# Editing a nanobody against a Nevevirus VRR-NUC domain-containing protein

The target was the VRR-NUC domain-containing protein from Nevevirus.

Target sequence: MNEAKFQNTVLKPRIKDTFPGCIVMKNDPNIIQGIPDLTVLYQDKYALLEVKKSRTAPHQPNQDYYIEEVQNMGGYARFVYPENIEEVLADMNLWFNK

Starting nanobody, numbered sequentially along the chain: QVQLQESGGGLVQAGGSLRLSCAASGRTRFINVMGWFRQAPGKEREFVAAINWRDGSTYDADSVKGRFAISRDNAKNTVYLQMNSLKPEDTAVYYCAASELFFIYDSEKYYEYWGQGTQVTVSS

The two are predicted to dock like this:
Amino acid sequence: MNEAKFQNTVLKPRIKDTFPGCIVMKNDPNIIQGIPDLTVLYQDKYALLEVKKSRTAPHQPNQDYYIEEVQNMGGYARFVYPENIEEVLADMNLWFNK
Amino acid sequence: QVQLQESGGGLVQAGGSLRLSCAASGRTRFINVMGWFRQAPGKEREFVAAINWRDGSTYDADSVKGRFAISRDNAKNTVYLQMNSLKPEDTAVYYCAASELFFIYDSEKYYEYWGQGTQVTVSS
């Protein structure tokens, strides 16, 4: 499954089902190169997700930078791919309910 | 991309102590939780202890609470399991594990990286 198909047919529907009423925004890489693909707004928090087609898919250097910077700010940010989606959604649920 | 190497296992008498170490190498910048699991012969692997890198919180299984303590040396990317007041039922292979998740620590399915294990044998 390619990255775009995973994002649009699996990940986004699962996010909306898991977090009813959330807002999912697609971030524009032409404005901030390497920005994570998705911002999820839910309740009083956010999560940034960089979507990959697999666990072993290569990272662009500035993707690592933004994920790490958001984590250092105390925010939720991470990579998500088909192999870890269930784990990531469970982890995000704990984040949003802190 | 992350390699975990345990050390410090061995044979010890009941009531004794051991300290296990687990060194992480490779792509460690996104690891947020490290933990210890153990597996006795004929039993399922069970959670022992975990530490959250961000806030330093530690979590212990009820069976080891008060006897085992997990700690971290941030400069060495190493976690330790101090095991005191050892009992024969603590005999097991101890596995180090690491996760990029933030908040889930007590189920092995949430850990992406695993060491090979180190044997701890507690004689009566």
């Amino acid at each position: 499954m390619n990255e775009a198909k995973f994002q649009n047919t699996v990940l986004k529907p699962r996010i909306k089902d898991t977090f009813p009423g959330c807002i999912v925004m697609k971030n524009d890489p032409n404005i901030i190169q390497g920005i994570p693909d998705l911002t999820v707004l839910y309740q009083d928090k956010y999560a940034l997700l960089e979507v990959k087609k697999s666990r072993t898919a290569p990272h662009q250097p500035n993707q690592d930078y933004y994920i790490e910077e958001v984590q250092n700010m105390g925010g939720y940010a991470r990579f998500v791919y088909p192999e870890n989606i269930e784990e990531v959604l469970a982890d995000m649920n704990l984040w949003f309910n802190k | 991309q992350v390699q975990l190497q345990e050390s410090g296992g061995g044979l010890v008498q009941a009531g004794g102590s051991l300290r296990l170490s687990c060194a992480a190498s490779g792509r460690t910048r996104f690891i947020n939780v490290m933990g210890w699991f153990r597996q006795a012969p004929g039993k399922e692997r069970e959670f022992v202890a975990a530490i959250n890198w961000r806030d330093g919180s530690t979590y212990d299984a009820d069976s080891v609470k008060g006897r085992f303590a997990i700690s971290r040396d941030n400069a060495k990317n190493t976690v330790y399991l101090q095991m005191n007041s050892l009992k024969p039922e603590d005999t097991a292979v101890y596995y180090c594990a690491a996760s990029e998740l933030f908040f889930i620590y007590d189920s092995e399915k949430y850990y992406e990286y695993w060491g090979q294990g180190t044997q701890v044998t507690v004689s009566s």

All structures and binding effects described here were predicted by computation, not measured in experiments.

## CDR3 and the target helix around Asp91

In round 1, p.Phe103Trp + p.Tyr110Arg ranked lower than the starting design. Binder Phe103 had nestled among target Tyr76, Asp91, Leu94, Trp95 and Lys98, while binder Tyr110 lay against target Glu87. The variant could not be placed reliably, so its contacts offered no explanation.

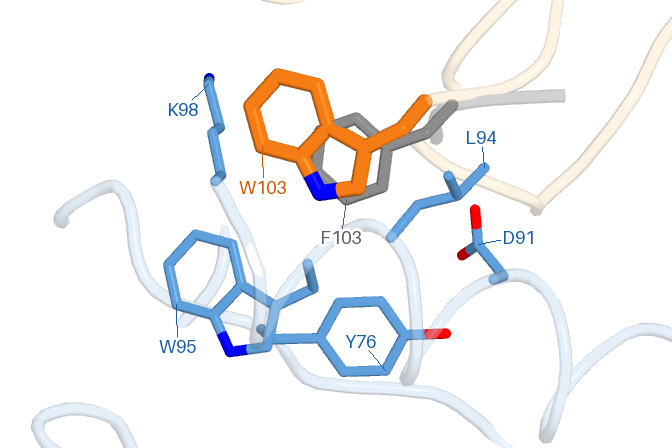
The p.Phe103Trp edit, with the old side chain gray, the new one orange, and target Tyr76, Leu94 and Trp95 blue. Here and below, any dashes link polar atoms that lie close in one sampled model; a bond that most other predictions lack is treated as absent in the text.

Round 2, p.Leu101Val + p.Tyr110Phe, ranked higher and became the current lead. The smaller binder Val101 still touched target Glu87 and Asp91 but no longer Val88. Binder Phe110 kept target Glu87 and also reached Ala90, whose methyl group suits a nonpolar ring. Either edit could have been responsible.

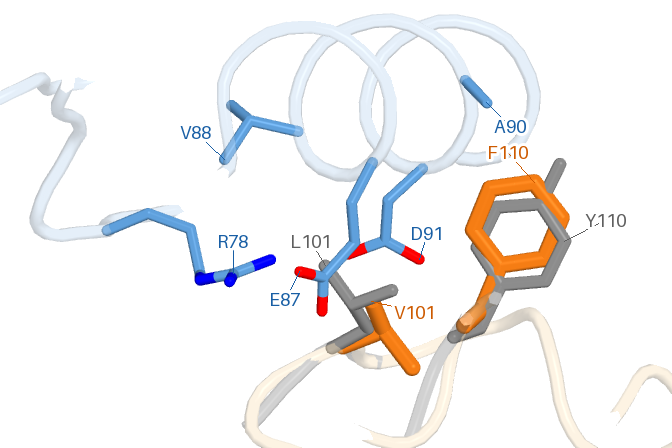
The p.Leu101Val + p.Tyr110Phe edits beside target Glu87, Val88, Ala90 and Asp91.

With p.Ser99Asp + p.Ile104Leu, round 3 ranked far lower. Binder Ser99 had hydrogen-bonded to target Glu87, and binder Ile104 had covered target Ala90, Asp91 and Leu94. An aspartate might repel that glutamate, but no dependable pose emerged to support the idea.

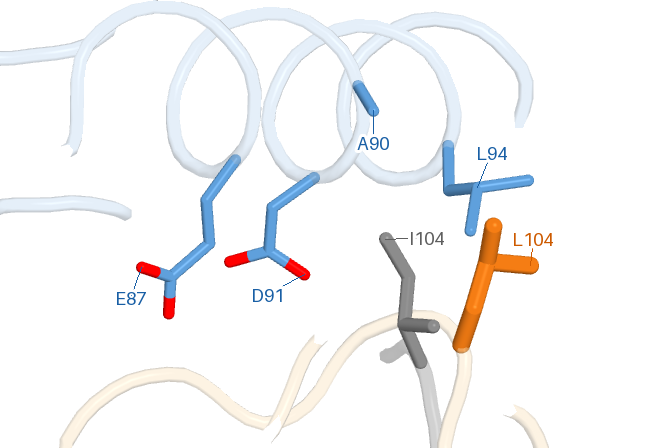
The p.Ile104Leu edit, overlaid on the earlier pose, near target Ala90, Asp91 and Leu94.

Round 4 introduced p.Val101Gly + p.Glu112Tyr, which ranked far higher and were carried forward. Binder Gly101 only grazed the target. Binder position 112 gave up a salt bridge to target Arg78 and escaped the like charge of Glu87, instead touching target Asn84 and hydrogen-bonding to the Glu83 backbone. Binder Tyr105 newly engaged target Asp91 and Leu94, suggesting that the loop had settled differently.

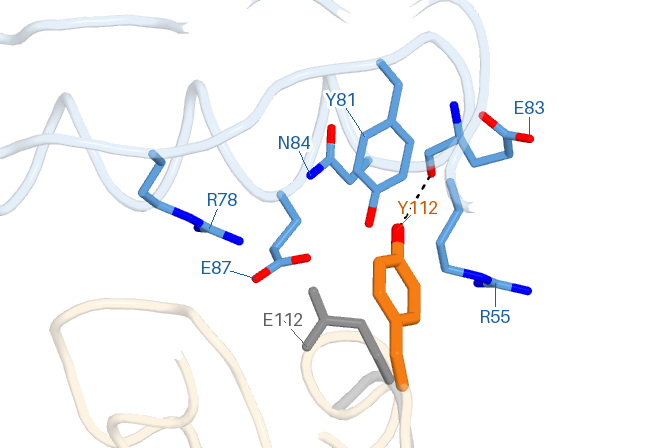
The p.Glu112Tyr edit among target Arg78, Glu83, Asn84 and Glu87.

The round 5 pair, p.Val33Thr + p.Phe102Pro, ranked lower. Binder position 33 made no stable contact in either form. Proline has no backbone NH, and binder Pro102 lost the backbone hydrogen bond to target Asp91, along with packing against target Gln71 and Arg78.

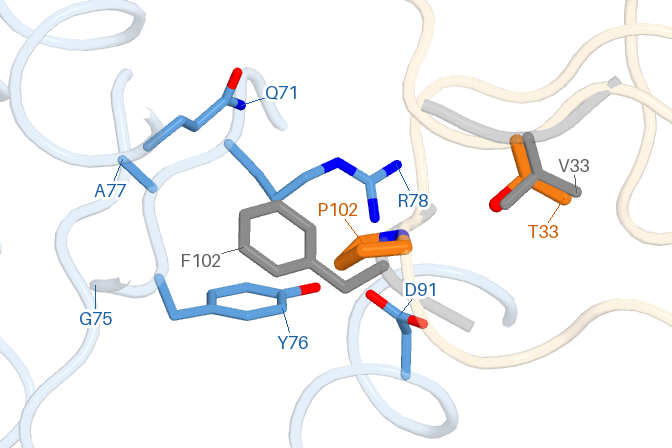
The p.Val33Thr + p.Phe102Pro edits with target Gln71, Tyr76, Arg78 and Asp91.

In round 6, p.Gly101Arg + p.Phe110Trp ranked far lower. Binder Arg101 formed salt bridges with target Glu87 and Asp91 but approached the positive Arg78. Binder Trp110 lost target Ala90, and binder Tyr105 lost target Asp91. Crowding and repulsion may have outweighed the new charge pairs.

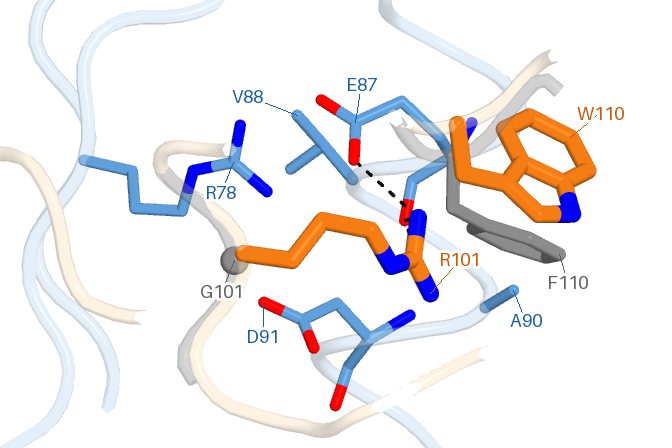
The p.Gly101Arg + p.Phe110Trp edits near target Arg78, Glu87, Ala90 and Asp91.

## The target surface around Asp64, Gln71 and Tyr76

Round 7, p.Arg27Ile + p.Arg54Trp, ranked far lower than the current lead. In CDR1, binder Ile27 lost arginine's hydrogen bond to target His59 and salt bridge to Asp64. In CDR2, binder Trp54 merely brushed target Gln71, whose backbone arginine had hydrogen-bonded. Neither hydrophobic replacement reproduced these polar contacts.

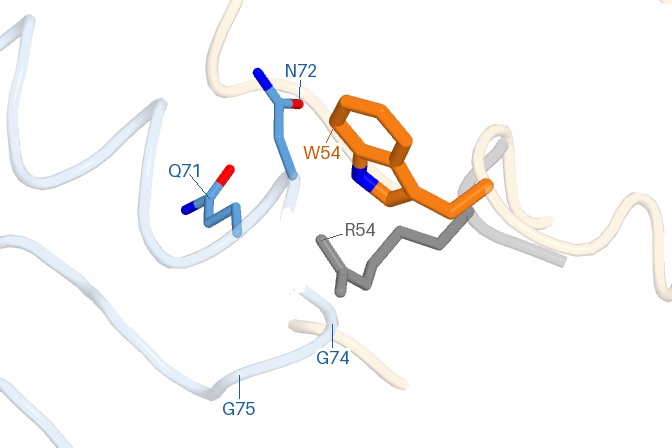
The p.Arg54Trp edit beside target Gln71 and Asn72.

For p.Phe30His + p.Phe102Leu in round 8, the ranking was lower. Both binder residues kept their packing partners, and His30 added a hydrogen bond to target Asp64, although binder Arg27 lost its salt bridge there. A more polar ring and a smaller aliphatic group may have filled the same sites less well.

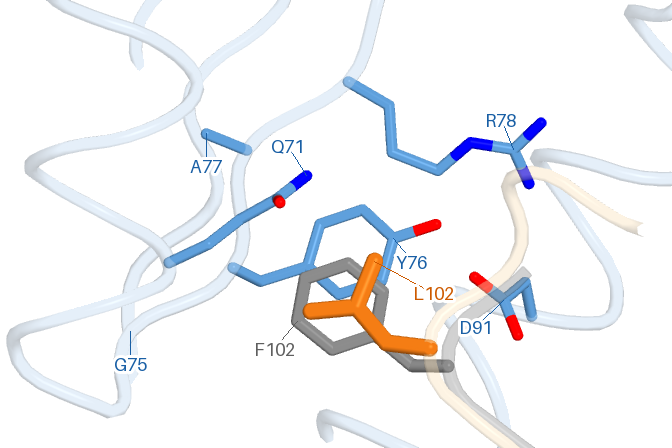
The p.Phe102Leu edit with target Gln71, Tyr76 and Arg78.

Round 9 combined p.Phe102Tyr + p.Tyr105Trp and ranked lower. Binder Tyr102 added hydrogen bonds to target Gln71 and the Ala77 backbone. The bulkier binder Trp105, however, lost its hold on target Asp91 and Leu94, which may have cost more than those bonds supplied.

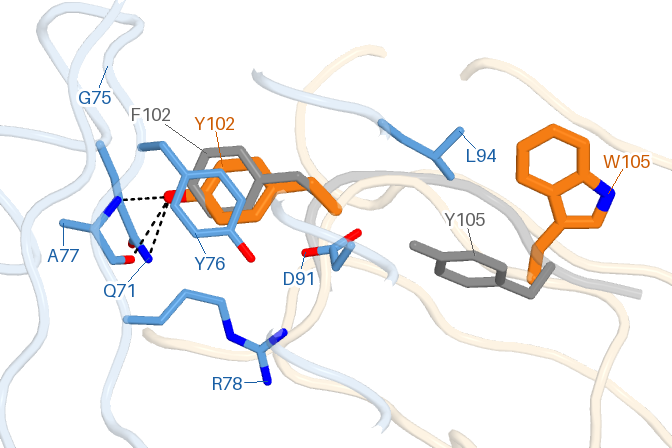
The p.Phe102Tyr + p.Tyr105Trp edits among target Gln71, Ala77, Asp91 and Leu94.

In round 10, p.Arg27Asn + p.Phe103Tyr ranked about level with the current lead and were not kept. Binder Asn27 let go of target His59 and Asp64. Binder Tyr103 preserved the ring's packing and gained a backbone hydrogen bond to target Asp91. Either the arginine mattered little or the edits offset each other.

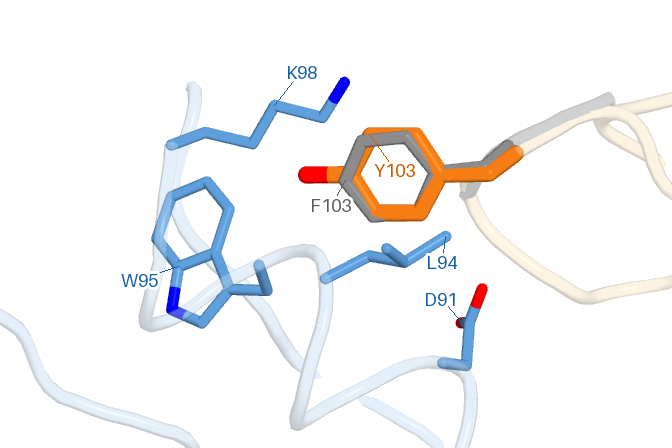
The p.Phe103Tyr edit near target Asp91, Leu94, Trp95 and Lys98.

The edits of round 11, p.Ser99Ala + p.Phe102Arg, ranked lower. Binder Ser99 had little contact to lose. Binder Arg102 left target Gln71 and Arg78 for Trp95 and the Gly75 backbone, perhaps avoiding the like charge, while binder Tyr105 detached from target Asp91 and Leu94.

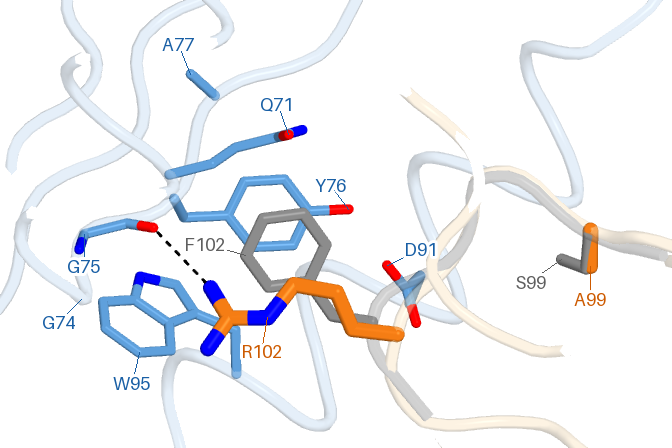
The p.Ser99Ala + p.Phe102Arg edits with target Gln71, Gly75, Tyr76 and Trp95.

## The CDR1 and CDR3 patches

Round 12, p.Arg27Tyr + p.Phe30Gly, ranked far lower. Binder Phe30 had rested against target Asp64, Ile67, Glu68 and Phe79, and glycine kept none of these contacts. Binder Tyr27 touched target Asp64 but could not pair with its charge. Uncovering the hydrophobic patch probably contributed.

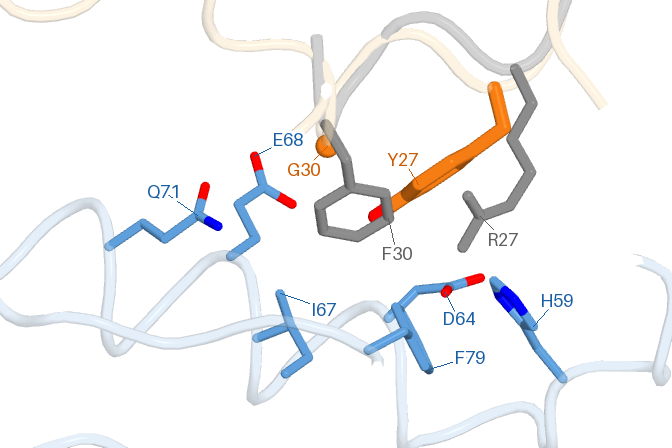
The p.Arg27Tyr + p.Phe30Gly edits beside target His59, Asp64, Ile67 and Phe79.

With p.Phe30Tyr + p.Asn32Gln, round 13 ranked lower. Binder position 32 skimmed target Gln71 before and after. Binder Tyr30 hydrogen-bonded to target Asp64 but lost Glu68, and binder Arg27 lost its salt bridge. As in round 8, a polar ring may have competed for the aspartate.

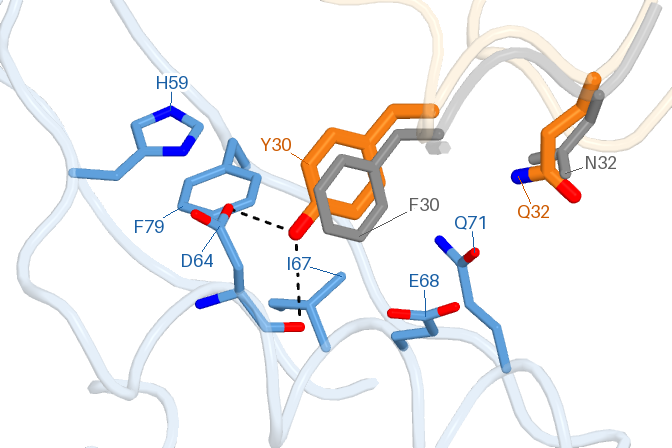
The p.Phe30Tyr + p.Asn32Gln edits near target Asp64, Glu68 and Gln71.

Round 14 brought p.Phe102Leu + p.Phe103Lys and a far lower ranking. Binder Leu102 shifted away from target Gln71 and Arg78, while binder Lys103 kept target Leu94 but lost Trp95 and Lys98. A flexible cation was plausibly a poor match for a hydrophobic patch bordered by another lysine.

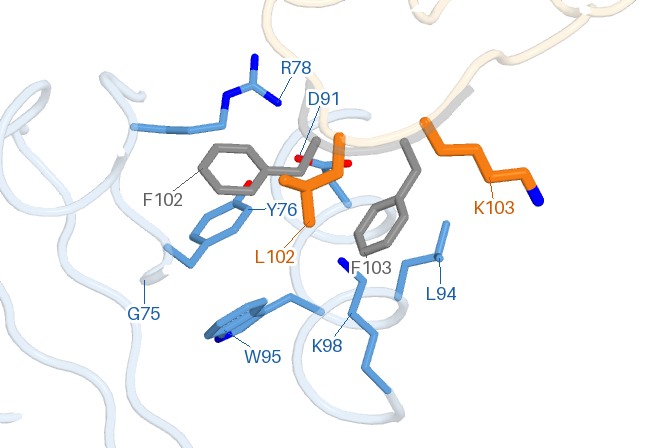
The p.Phe102Leu + p.Phe103Lys edits among target Tyr76, Leu94, Trp95 and Lys98.

In round 15, p.Arg29Tyr + p.Ser99Tyr ranked lower. Binder Tyr29 exchanged salt bridges with target Asp64 and Glu68 for packing against Glu68 and a hydrogen bond to Asn72. Binder Tyr99 leaned on target Glu87, and binder Tyr105 lost its hydrogen bond to target Asp91. The acidic helix may have preferred a positive partner.

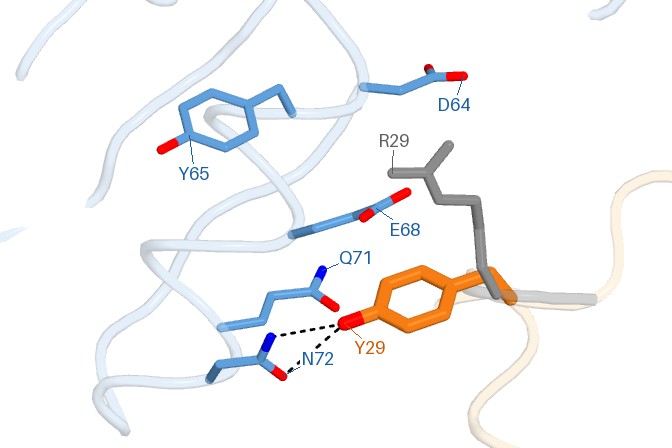
The p.Arg29Tyr edit with target Asp64, Glu68 and Asn72.

Round 16, p.Phe103Tyr + p.Tyr112Glu, ranked higher and became the current lead. Binder Tyr103 stayed on target Leu94 and Trp95 but left Lys98. The restored binder Glu112 regained its salt bridge to target Arg78, now without the close approach to Glu87, which binder Lys109 touched. Better charge pairing was a plausible cause.

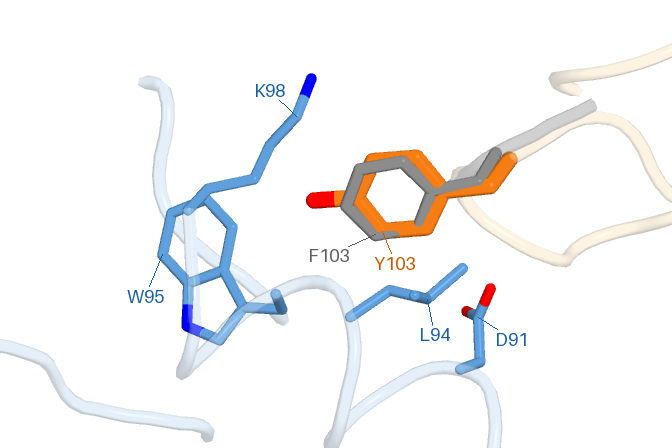
The p.Phe103Tyr edit beside target Leu94, Trp95 and Lys98.

The round 17 pair, p.Arg27Asn + p.Phe30Val, ranked lower. Binder Asn27 hydrogen-bonded to target His59 and Asp64 without a salt bridge. Binder Val30 reached only target Ile67, apparently too short to span the surface that phenylalanine had covered.

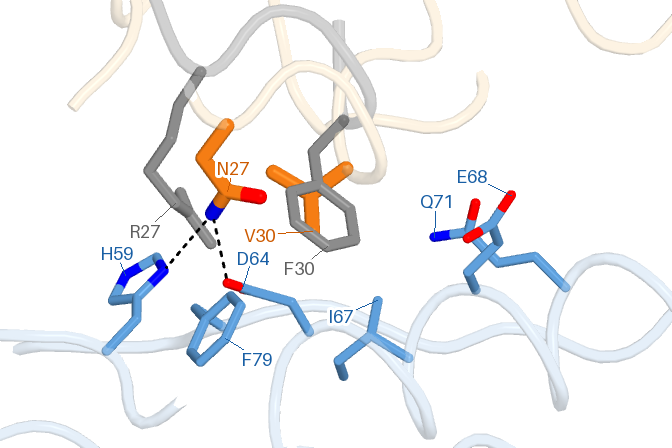
The p.Arg27Asn + p.Phe30Val edits near target His59, Asp64, Ile67 and Phe79.

In round 18, p.Tyr103Phe + p.Phe110Tyr ranked about the same, and the current lead stayed. Binder Phe103 regained target Lys98, while binder Tyr110 kept target Glu87 and Ala90. The hydroxyl groups seemed to matter little at either site.

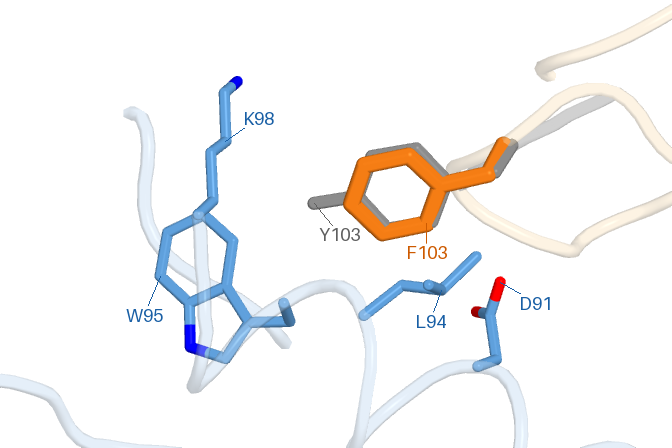
The p.Tyr103Phe edit with target Leu94, Trp95 and Lys98.

## The whole interface

The best design came from round 16: QVQLQESGGGLVQAGGSLRLSCAASGRTRFINVMGWFRQAPGKEREFVAAINWRDGSTYDADSVKGRFAISRDNAKNTVYLQMNSLKPEDTAVYYCAASEGFYIYDSEKFYEYWGQGTQVTVSS

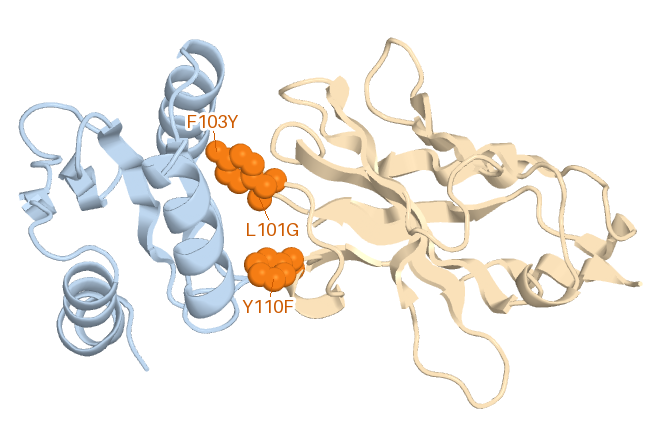
The final complex, with the target pale blue, the binder pale orange and side chains that differ from the start as orange spheres.

This design carried p.Leu101Gly + p.Phe103Tyr + p.Tyr110Phe, had a confidently predicted interface and ranked far higher than the start. The round 18 variant ranked alongside it yet differed from the start only by p.Leu101Gly, so that edit appeared to supply most of the predicted gain. Removing the side chain may have let binder Tyr105 reach the target helix.

In the binder's CDR3, the predictions favored glycine at 101, phenylalanine at 102 against target Gln71, Tyr76 and Arg78, and tyrosine at 105 against target Asp91 and Leu94. Phenylalanine or tyrosine suited binder 103, over target Leu94 and Trp95, and binder 110, over target Glu87 and Ala90. Glutamate at binder 112 complemented target Arg78.

Elsewhere, they favored binder Phe30 on target Ile67 and Phe79, binder Arg29 at target Asp64 and Glu68, and binder Arg54 at target Gln71, with weaker support for binder Arg27. These preferences were inferred from paired edits. On that evidence, the binder changes to avoid were a small or polar residue at 30, bulk at 101, loss of the rings at 102 and 103, and new polar contacts made at the expense of those of Tyr105.